# A nanobody against a sensory transduction regulator

A tryptophan on a surface loop is the landmark of this site on the target, a sensory transduction regulator from Gammaproteobacteria. Structures and binding changes described here were computed, not measured.

Target: MDIKLQTNLEDPKLEFLNIEKYSDESGFGSTIHVISNGFTAMVLVTFEIGPMREFINQLKACNLRLAGSATLKPLWENWFIAFTINGTGQLAVNGKLHSAGQELSFNFMTDQTCLNTLIDNFETWQK

Starting nanobody: DVQLQASGGGSVQAGGSLRLSCVASQNIRLFQIMGWYRQVPGSQRERVALIGDDNTKYAGSVEGRFTISRDNAKNSIYLQMNNLKPEDSAVYYCRAAGLKAYWGQGTQVTVSS

Modelled complex:
């Protein structure tokens, strides 16, 4: 299953492609595709059930309060993606990805109204 | 399908050393994380050591005594276990994870007082 942040643009873009829950139920594998200000990364990542659940709960809290932040950070790998809502309805997205000794730090702004669909997609997939 | 073959277990006196090996049936560059886990009867399997492309991480109880390494040419990872203690006695399993996760069969490590 693919989960896409719906910016309605080709840049910025953030997608979690081919999310698969491991058969041992320990976590997930996915390919993260990001396009930000002309930079592009497509990186295979892993993350655990706990970090995923915490991230979804933080997203819900942010969406309810129209403020705060939610971070997807695995326990063992060093990548992350963070979402922050300001009081003006903007959603800031920033993260760090790495592959084979190379690293991309990215940031972009989009509309906080993307959060409802994103939360629904993550909850549907987790079920 | 990927098979992982763990070996190198055995019996040793406290303070001794063992080296575990895990050989994959496919290119280990396909995996983001490989590692060693251990389990004693009646307990959950616990993480011991993990290795990725650019980092290693250890459980606190083994840090400084155990070293994980990988050899891409041999499709293998290793666990060098030094200064072994009776509490290190367990079945040790290797795991590899990328798009999917795979487990090897265990190898028994027994450390006598």
């Amino acid at each position: 299953m693919d989960i896409k942040l719906q910016t309605n643009l080709e840049d910025p873009k953030l997608e979690f492609l081919n999310i698969e829950k491991y058969s041992d139920e320990s976590g997930f594998g996915s390919t993260i595709h990001v396009i930000s200000n002309g930079f592009t990364a497509m990186v295979l990542v892993t993350f655990e059930i706990g970090p995923m659940r915490e991230f979804i709960n933080q997203l819900k809290a942010c969406n309810l309060r129209l403020a705060g932040s939610a971070t997807l950070k695995p326990l063992w790998e060093n990548w992350f993606i963070a979402f922050t809502i300001n009081g003006t309805g903007q959603l800031a997205v920033n993260g760090k990805l790495h592959s084979a000794g190379q690293e991309l730090s990215f940031n972009f702004m989009t509309d906080q109204t993307c959060l409802n669909t994103l939360i629904d997609n993550f909850e549907t997939w987790q079920k | 399908d990927v098979q992982l073959q763990a070996s190198g277990g055995g019996s040793v006196q406290a303070g001794g050393s063992l080296r575990l090996s895990c050989v994959a049936s496919q290119n280990i560059r396909l995996f983001q994380i490989m590692g060693w886990y251990r389990q004693v009867p009646g307990s959950q399997r616990e993480r011991v050591a993990l290795i990725g492309d650019d980092n290693t991480k250890y459980a606190g109880s083994v840090e400084g005594r155990f070293t994980i390494s990988r050899d891409n040419a041999k499709n293998s990872i290793y666990l060098q276990m030094n200064n072994l203690k009776p509490e290190d006695s367990a079945v040790y399993y290797c795991r590899a994870a990328g798009l999917k996760a795979y487990w090897g069969q265990g190898t028994q490590v027994t450390v006598s007082s």

Numbering is sequential along each chain, not by an antibody scheme. The target's tryptophan, W76, initially lay against binder I33, L50 and K57. Binder Q32 and L99 met target L44 on a strand. In CDR3, A97 and A101 rested on target Y22, which also hydrogen-bonded to the G98 backbone. Binder R95 formed a salt bridge with target D24 and a hydrogen bond with S26, while framework W103 also bonded to D24. Each step altered the parent sequence, the best design so far.

## CDR1 and CDR2 at the strands and tryptophan loop

All told, the Q32K+N55A+K57W variant was predicted to bind more strongly, and it became the parent sequence. K32 kept glutamine's contacts with target L44 and T46, added a hydrogen bond to the H98 backbone and reached E77, whose charge suits lysine. A55 gave up a faint contact with target W76, while W57 offered that residue a broad aromatic face. No change can take sole credit.

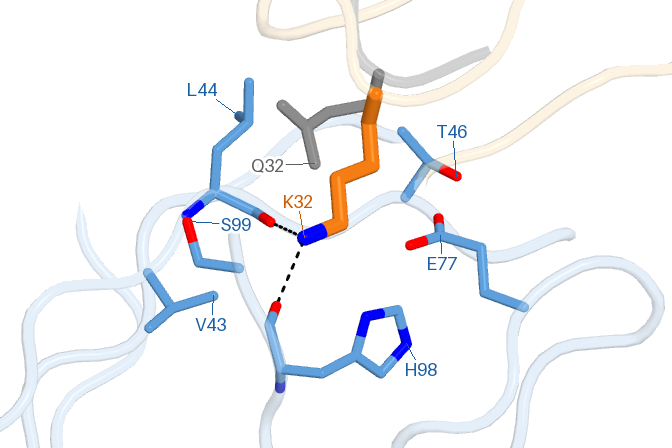
Q32K (old side chain gray, new orange) beside target L44, T46, E77 and H98 (blue). Only one of the repeated predictions is pictured each time, with dashes for its possible hydrogen bonds; the text goes by what most predictions agree on, which may be fewer bonds.

With L30I, modelled binding moved neither up nor down appreciably, so the parent sequence stayed. Both isomers only grazed target L44, leaving little for a different branching pattern to affect.

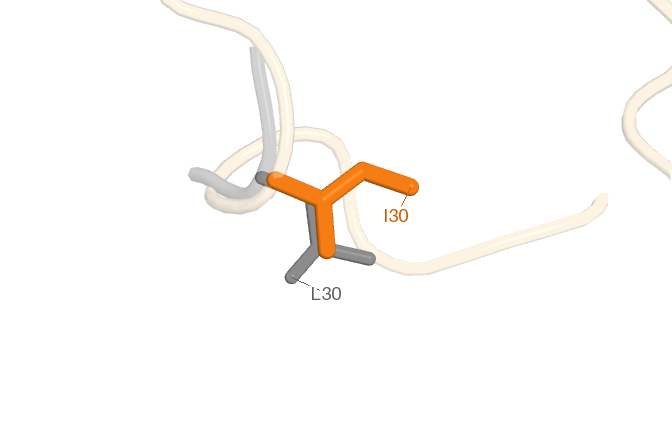
L30I, with no target residue close enough to draw.

## CDR3 and the tyrosine

The predicted affinity of L50G+D54F+W57I+G98Y trailed far behind the parent's, and the nanobody could not be placed reliably. The changes trimmed the side chains covering target W76, made a peripheral aspartate aromatic and put a ring on the glycine bonded to target Y22. Any could have contributed.

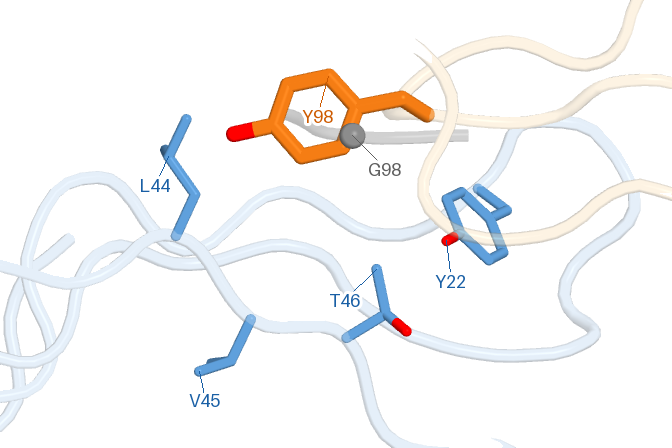
G98Y near target Y22, L44 and T46.

The G98Q variant was predicted to bind far more weakly, with no dependable docking. Glutamine can make the same backbone hydrogen bond to target Y22, so I suspect it lacked room, or the loop needed a conformation that favors glycine.

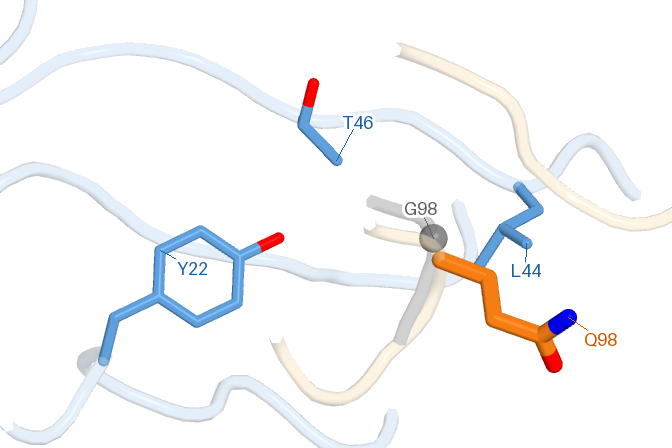
G98Q near target Y22, L44 and T46.

After A101G, modelled binding fell steeply and the complex became uncertain. Losing the methyl group that rested on target Y22 may have left a gap, and glycine may also have loosened CDR3.

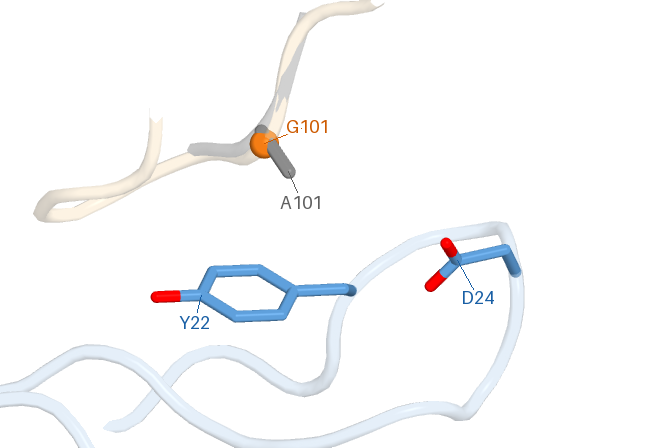
A101G beside target Y22 and D24.

The computed affinity of D54S+R95K+G98I+A101M fell far short of the parent's, without a credible placement. Lysine kept the charge facing target D24 but lacked arginine's forked hydrogen-bonding group, while both small residues at target Y22 grew. Their effects cannot be separated from that of D54S in CDR2.

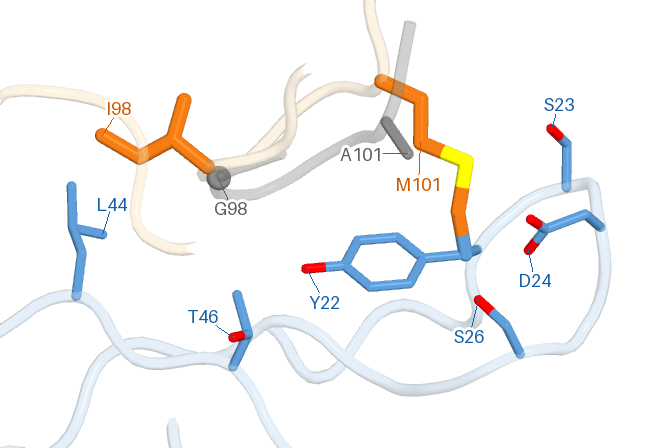
G98I and A101M near target Y22, D24 and L44.

G98R was likewise predicted to bind much more weakly, leaving the binding geometry unresolved. A charged side chain fared like neutral glutamine, suggesting that the problem beside target Y22 was having a side chain at all.

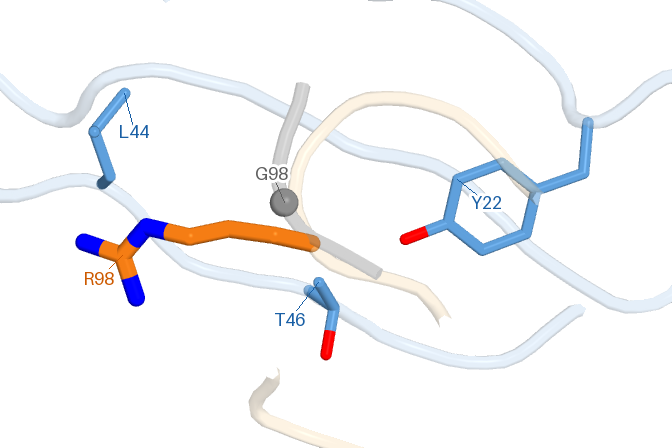
G98R near target Y22, L44 and T46.

## Around the tryptophan and histidine

With I33A, modelled binding rose, and this variant became the parent sequence. Alanine still touched target W76. Binder R47 lost its contact with that ring, but A55 gained one, and D54 settled against target H98. Removing the branched side chain probably let CDR2 sit closer.

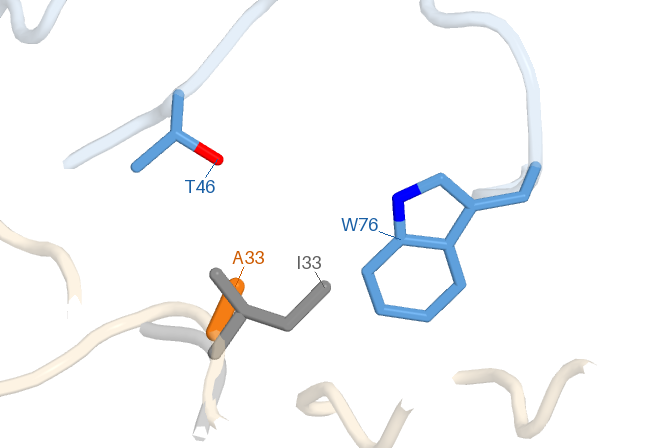
I33A beside target W76 and T46.

The predicted affinity of D53P trailed the parent's by a wide margin, with no trustworthy arrangement. The aspartate had only brushed target E77 and H98 to A100, so lost contacts explain little. Proline may have distorted the CDR2 turn.

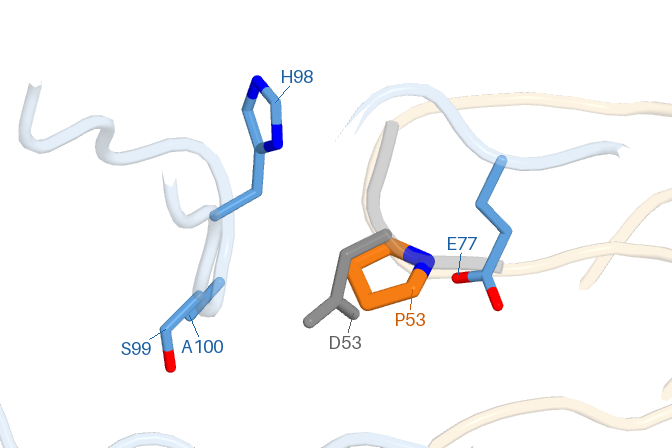
D53P superposed on the parent complex, near target E77, H98, S99 and A100.

## CDR2 and CDR3 together

The L50R+D53S+G98A+L99Y variant was predicted to bind far more weakly and could not be docked convincingly. It put a charge against target W76, shortened residue 53 and replaced the leucine at target L44 with a bulkier ring. Even alanine may be too much at binder position 98, though this combination cannot establish that.

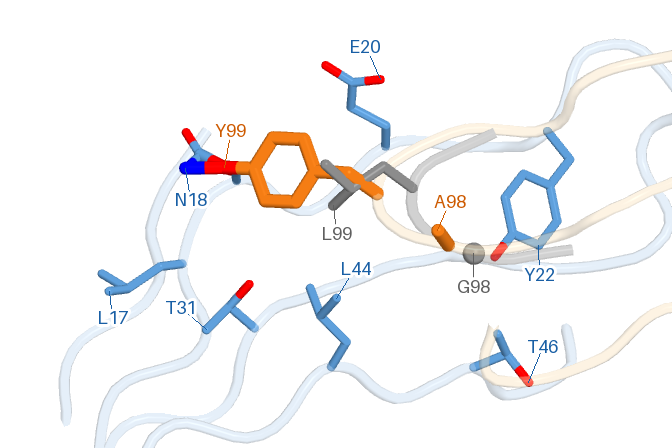
L99Y and G98A near target Y22, T31 and L44.

After I51S+D53S+D54L+R95S, modelled binding dropped sharply. The nanobody moved, with S53 and L54 meeting target D111 and S51 making no lasting contact. Gone were R95's bonds to target D24 and S26 and D54's bonds to N78 and H98, which plausibly had anchored the earlier orientation.

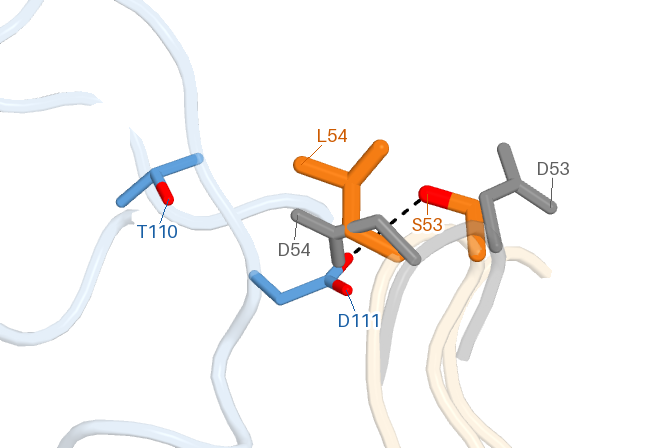
D54L and D53S near target T110 and D111, with the models superposed.

The computed affinity of L50V+W57Y+G98D lay far below the parent's, and its placement was unreliable. Valine and tyrosine offered target W76 less surface, but replacing the glycine at target Y22 might have sufficed, judging from the earlier single changes.

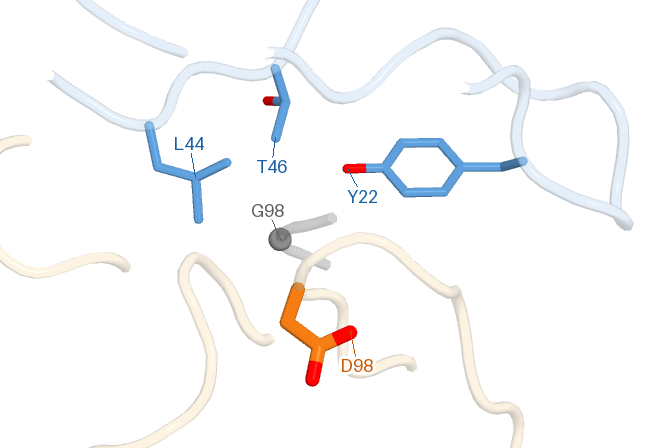
G98D near target Y22, L44 and T46.

## The edges of the interface

All told, I28L+L30I+M34L+T56I was predicted to bind more strongly and was carried forward as the parent sequence. The contacts do not explain why. Residues 28 and 34 made no steady target contact before or after, I30 still skimmed target L44, and residue 56 lost a slight touch on W76. Binder K32 even lost its bond to target H98, and A33 its contact with W76. Better internal support for the loops is one possibility.

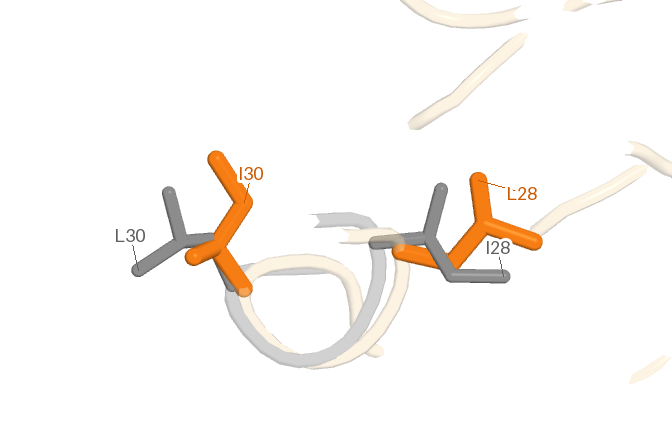
L30I and I28L, with no target residue close enough to draw.

## The histidine and tyrosine flanks

With D53S+D54F+L99F+A101Y, modelled binding declined steeply and no clear complex emerged. Binder D54 had been hydrogen-bonding to target H98 and the backbone of N78 and W79, which a phenylalanine side chain cannot do. The new CDR3 rings may also have crowded target L44 and Y22.

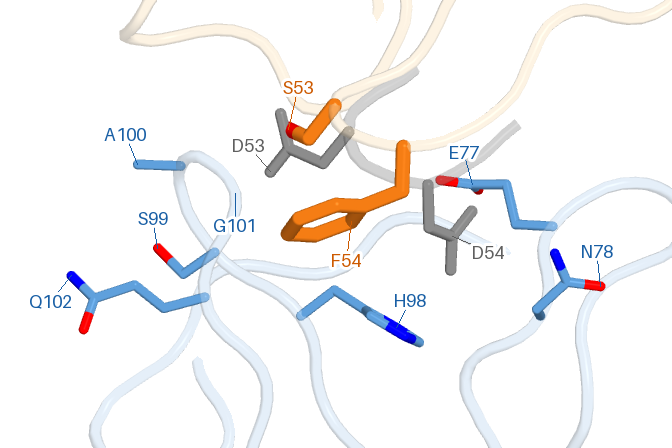
D54F and D53S superposed on the parent complex, near target E77, N78 and H98.

The predicted affinity of A101F fell far below the parent's, again with uncertain docking. A ring beside target Y22 might seem attractive, but with glycine also disfavored, the space appears to fit about a methyl group.

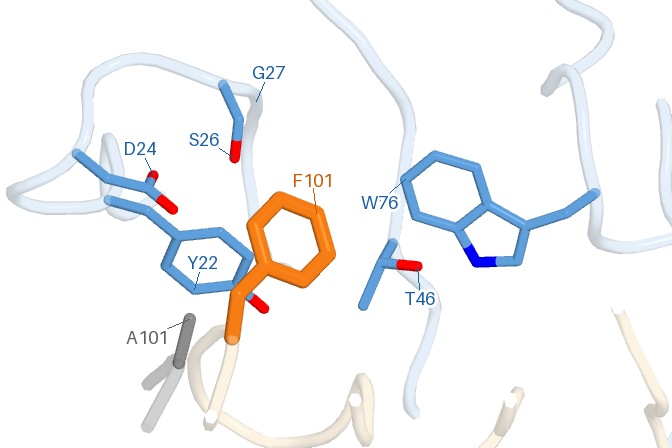
A101F near target Y22, D24 and S26.

The K32Q+D53E+D54S variant was predicted to bind more weakly. Q32 touched target L44 and T46, E53 bonded to E77 and A100, and binder A33 regained W76. S54 kept bonds to target N78 but lost those to W79 and H98. That loss, or removing a positive charge near target E77, may have outweighed the new contacts.

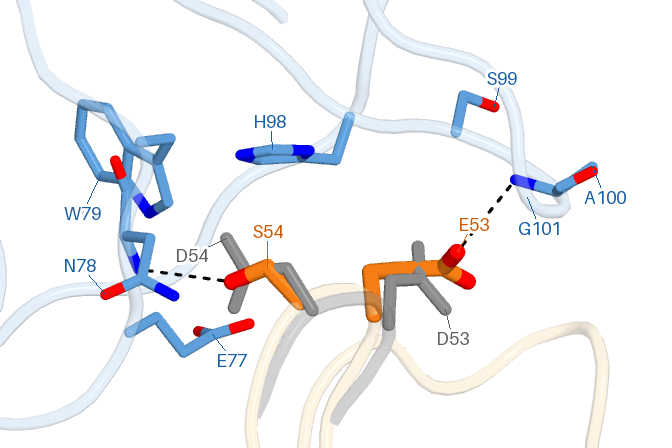
D54S and D53E near target E77, N78, W79, H98 and A100.

After K32F+D54T+A55N+A101V, modelled binding went far downward, with no settled placement. The changes put a ring at target L44, removed the carboxylate near H98 and enlarged the alanines against W76 and Y22. Valine fits the suspected size limit at binder position 101 poorly, but it was not tested alone.

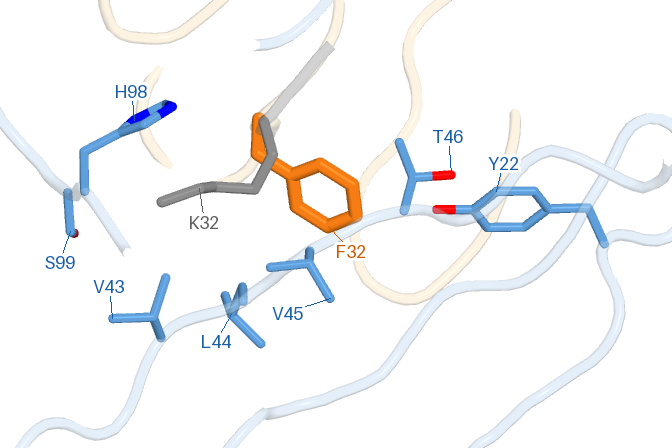
K32F near target L44, T46 and H98.

## The polar contacts and the CDR1 rim

The computed affinity of L50S+G52K+D54E+R95E trailed the parent's badly. The nanobody shifted, and none of the new residues held a steady target contact. Glutamate at 95 would face like charge at target D24, while serine and lysine would disturb the surface around W76, so several causes are plausible.

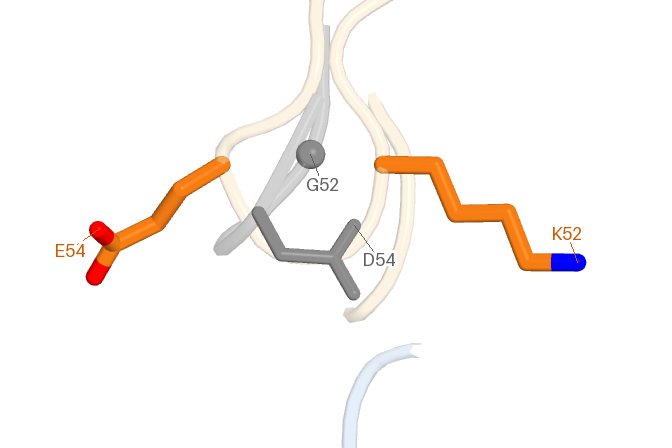
D54E and G52K in superposed models, with no target residue close enough to draw.

The I30T variant was predicted to bind essentially no differently and was not kept. Threonine, like isoleucine, hardly reached target L44. Binder K32 recovered its bond to the target H98 backbone without evident benefit.

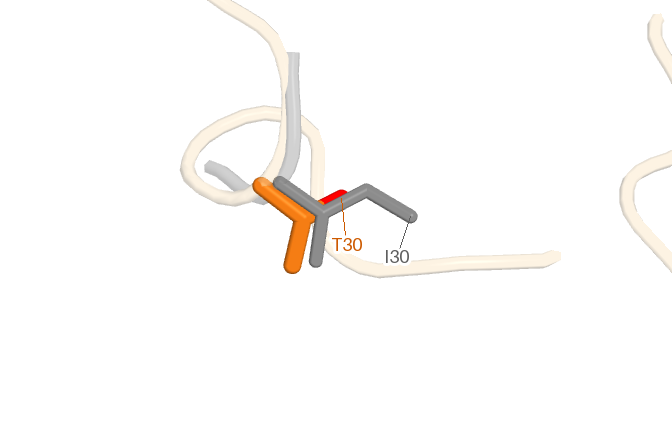
I30T, with no target residue close enough to draw.

## What the target wants

The best design combined I28L+L30I+Q32K+I33A+M34L+N55A+T56I+K57W. It was predicted to bind far better than the starting nanobody, with moderate confidence in the modelled interface.

Final sequence: DVQLQASGGGSVQAGGSLRLSCVASQNLRIFKALGWYRQVPGSQRERVALIGDDAIWYAGSVEGRFTISRDNAKNSIYLQMNNLKPEDSAVYYCRAAGLKAYWGQGTQVTVSS

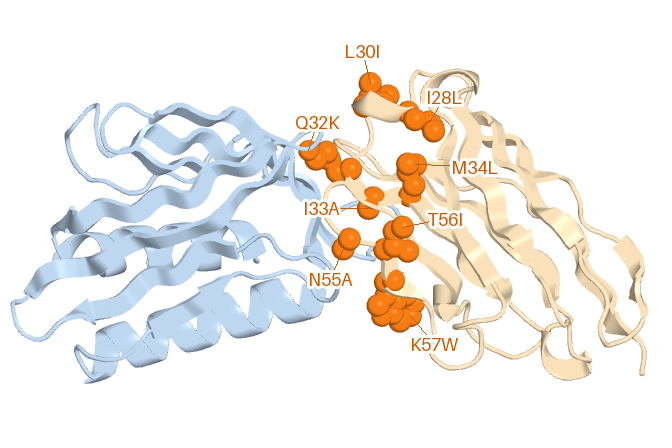
The final complex, target pale blue and binder pale orange, with changed side chains as orange spheres.

The predictions favor a nonpolar surface around target W76, built from binder L50, A55 and W57, with a small residue at 33. At target Y22 they favor glycine at binder position 98 and alanine at 101, where single changes gave clear evidence; neighboring A97 was never varied.

The preferred polar partners were binder R95 and W103 for target D24, and binder D54 for target N78, W79 and H98, despite nearby E77. Binder K32 and L99 covered target L44. None of these was varied alone, so their individual importance is less certain. Binder position 30 tolerated leucine, isoleucine and threonine.

The predictions argue against a side chain at binder position 98, shrinking or enlarging A101, proline at 53, and combinations that strip away the bonds made by R95 or D54.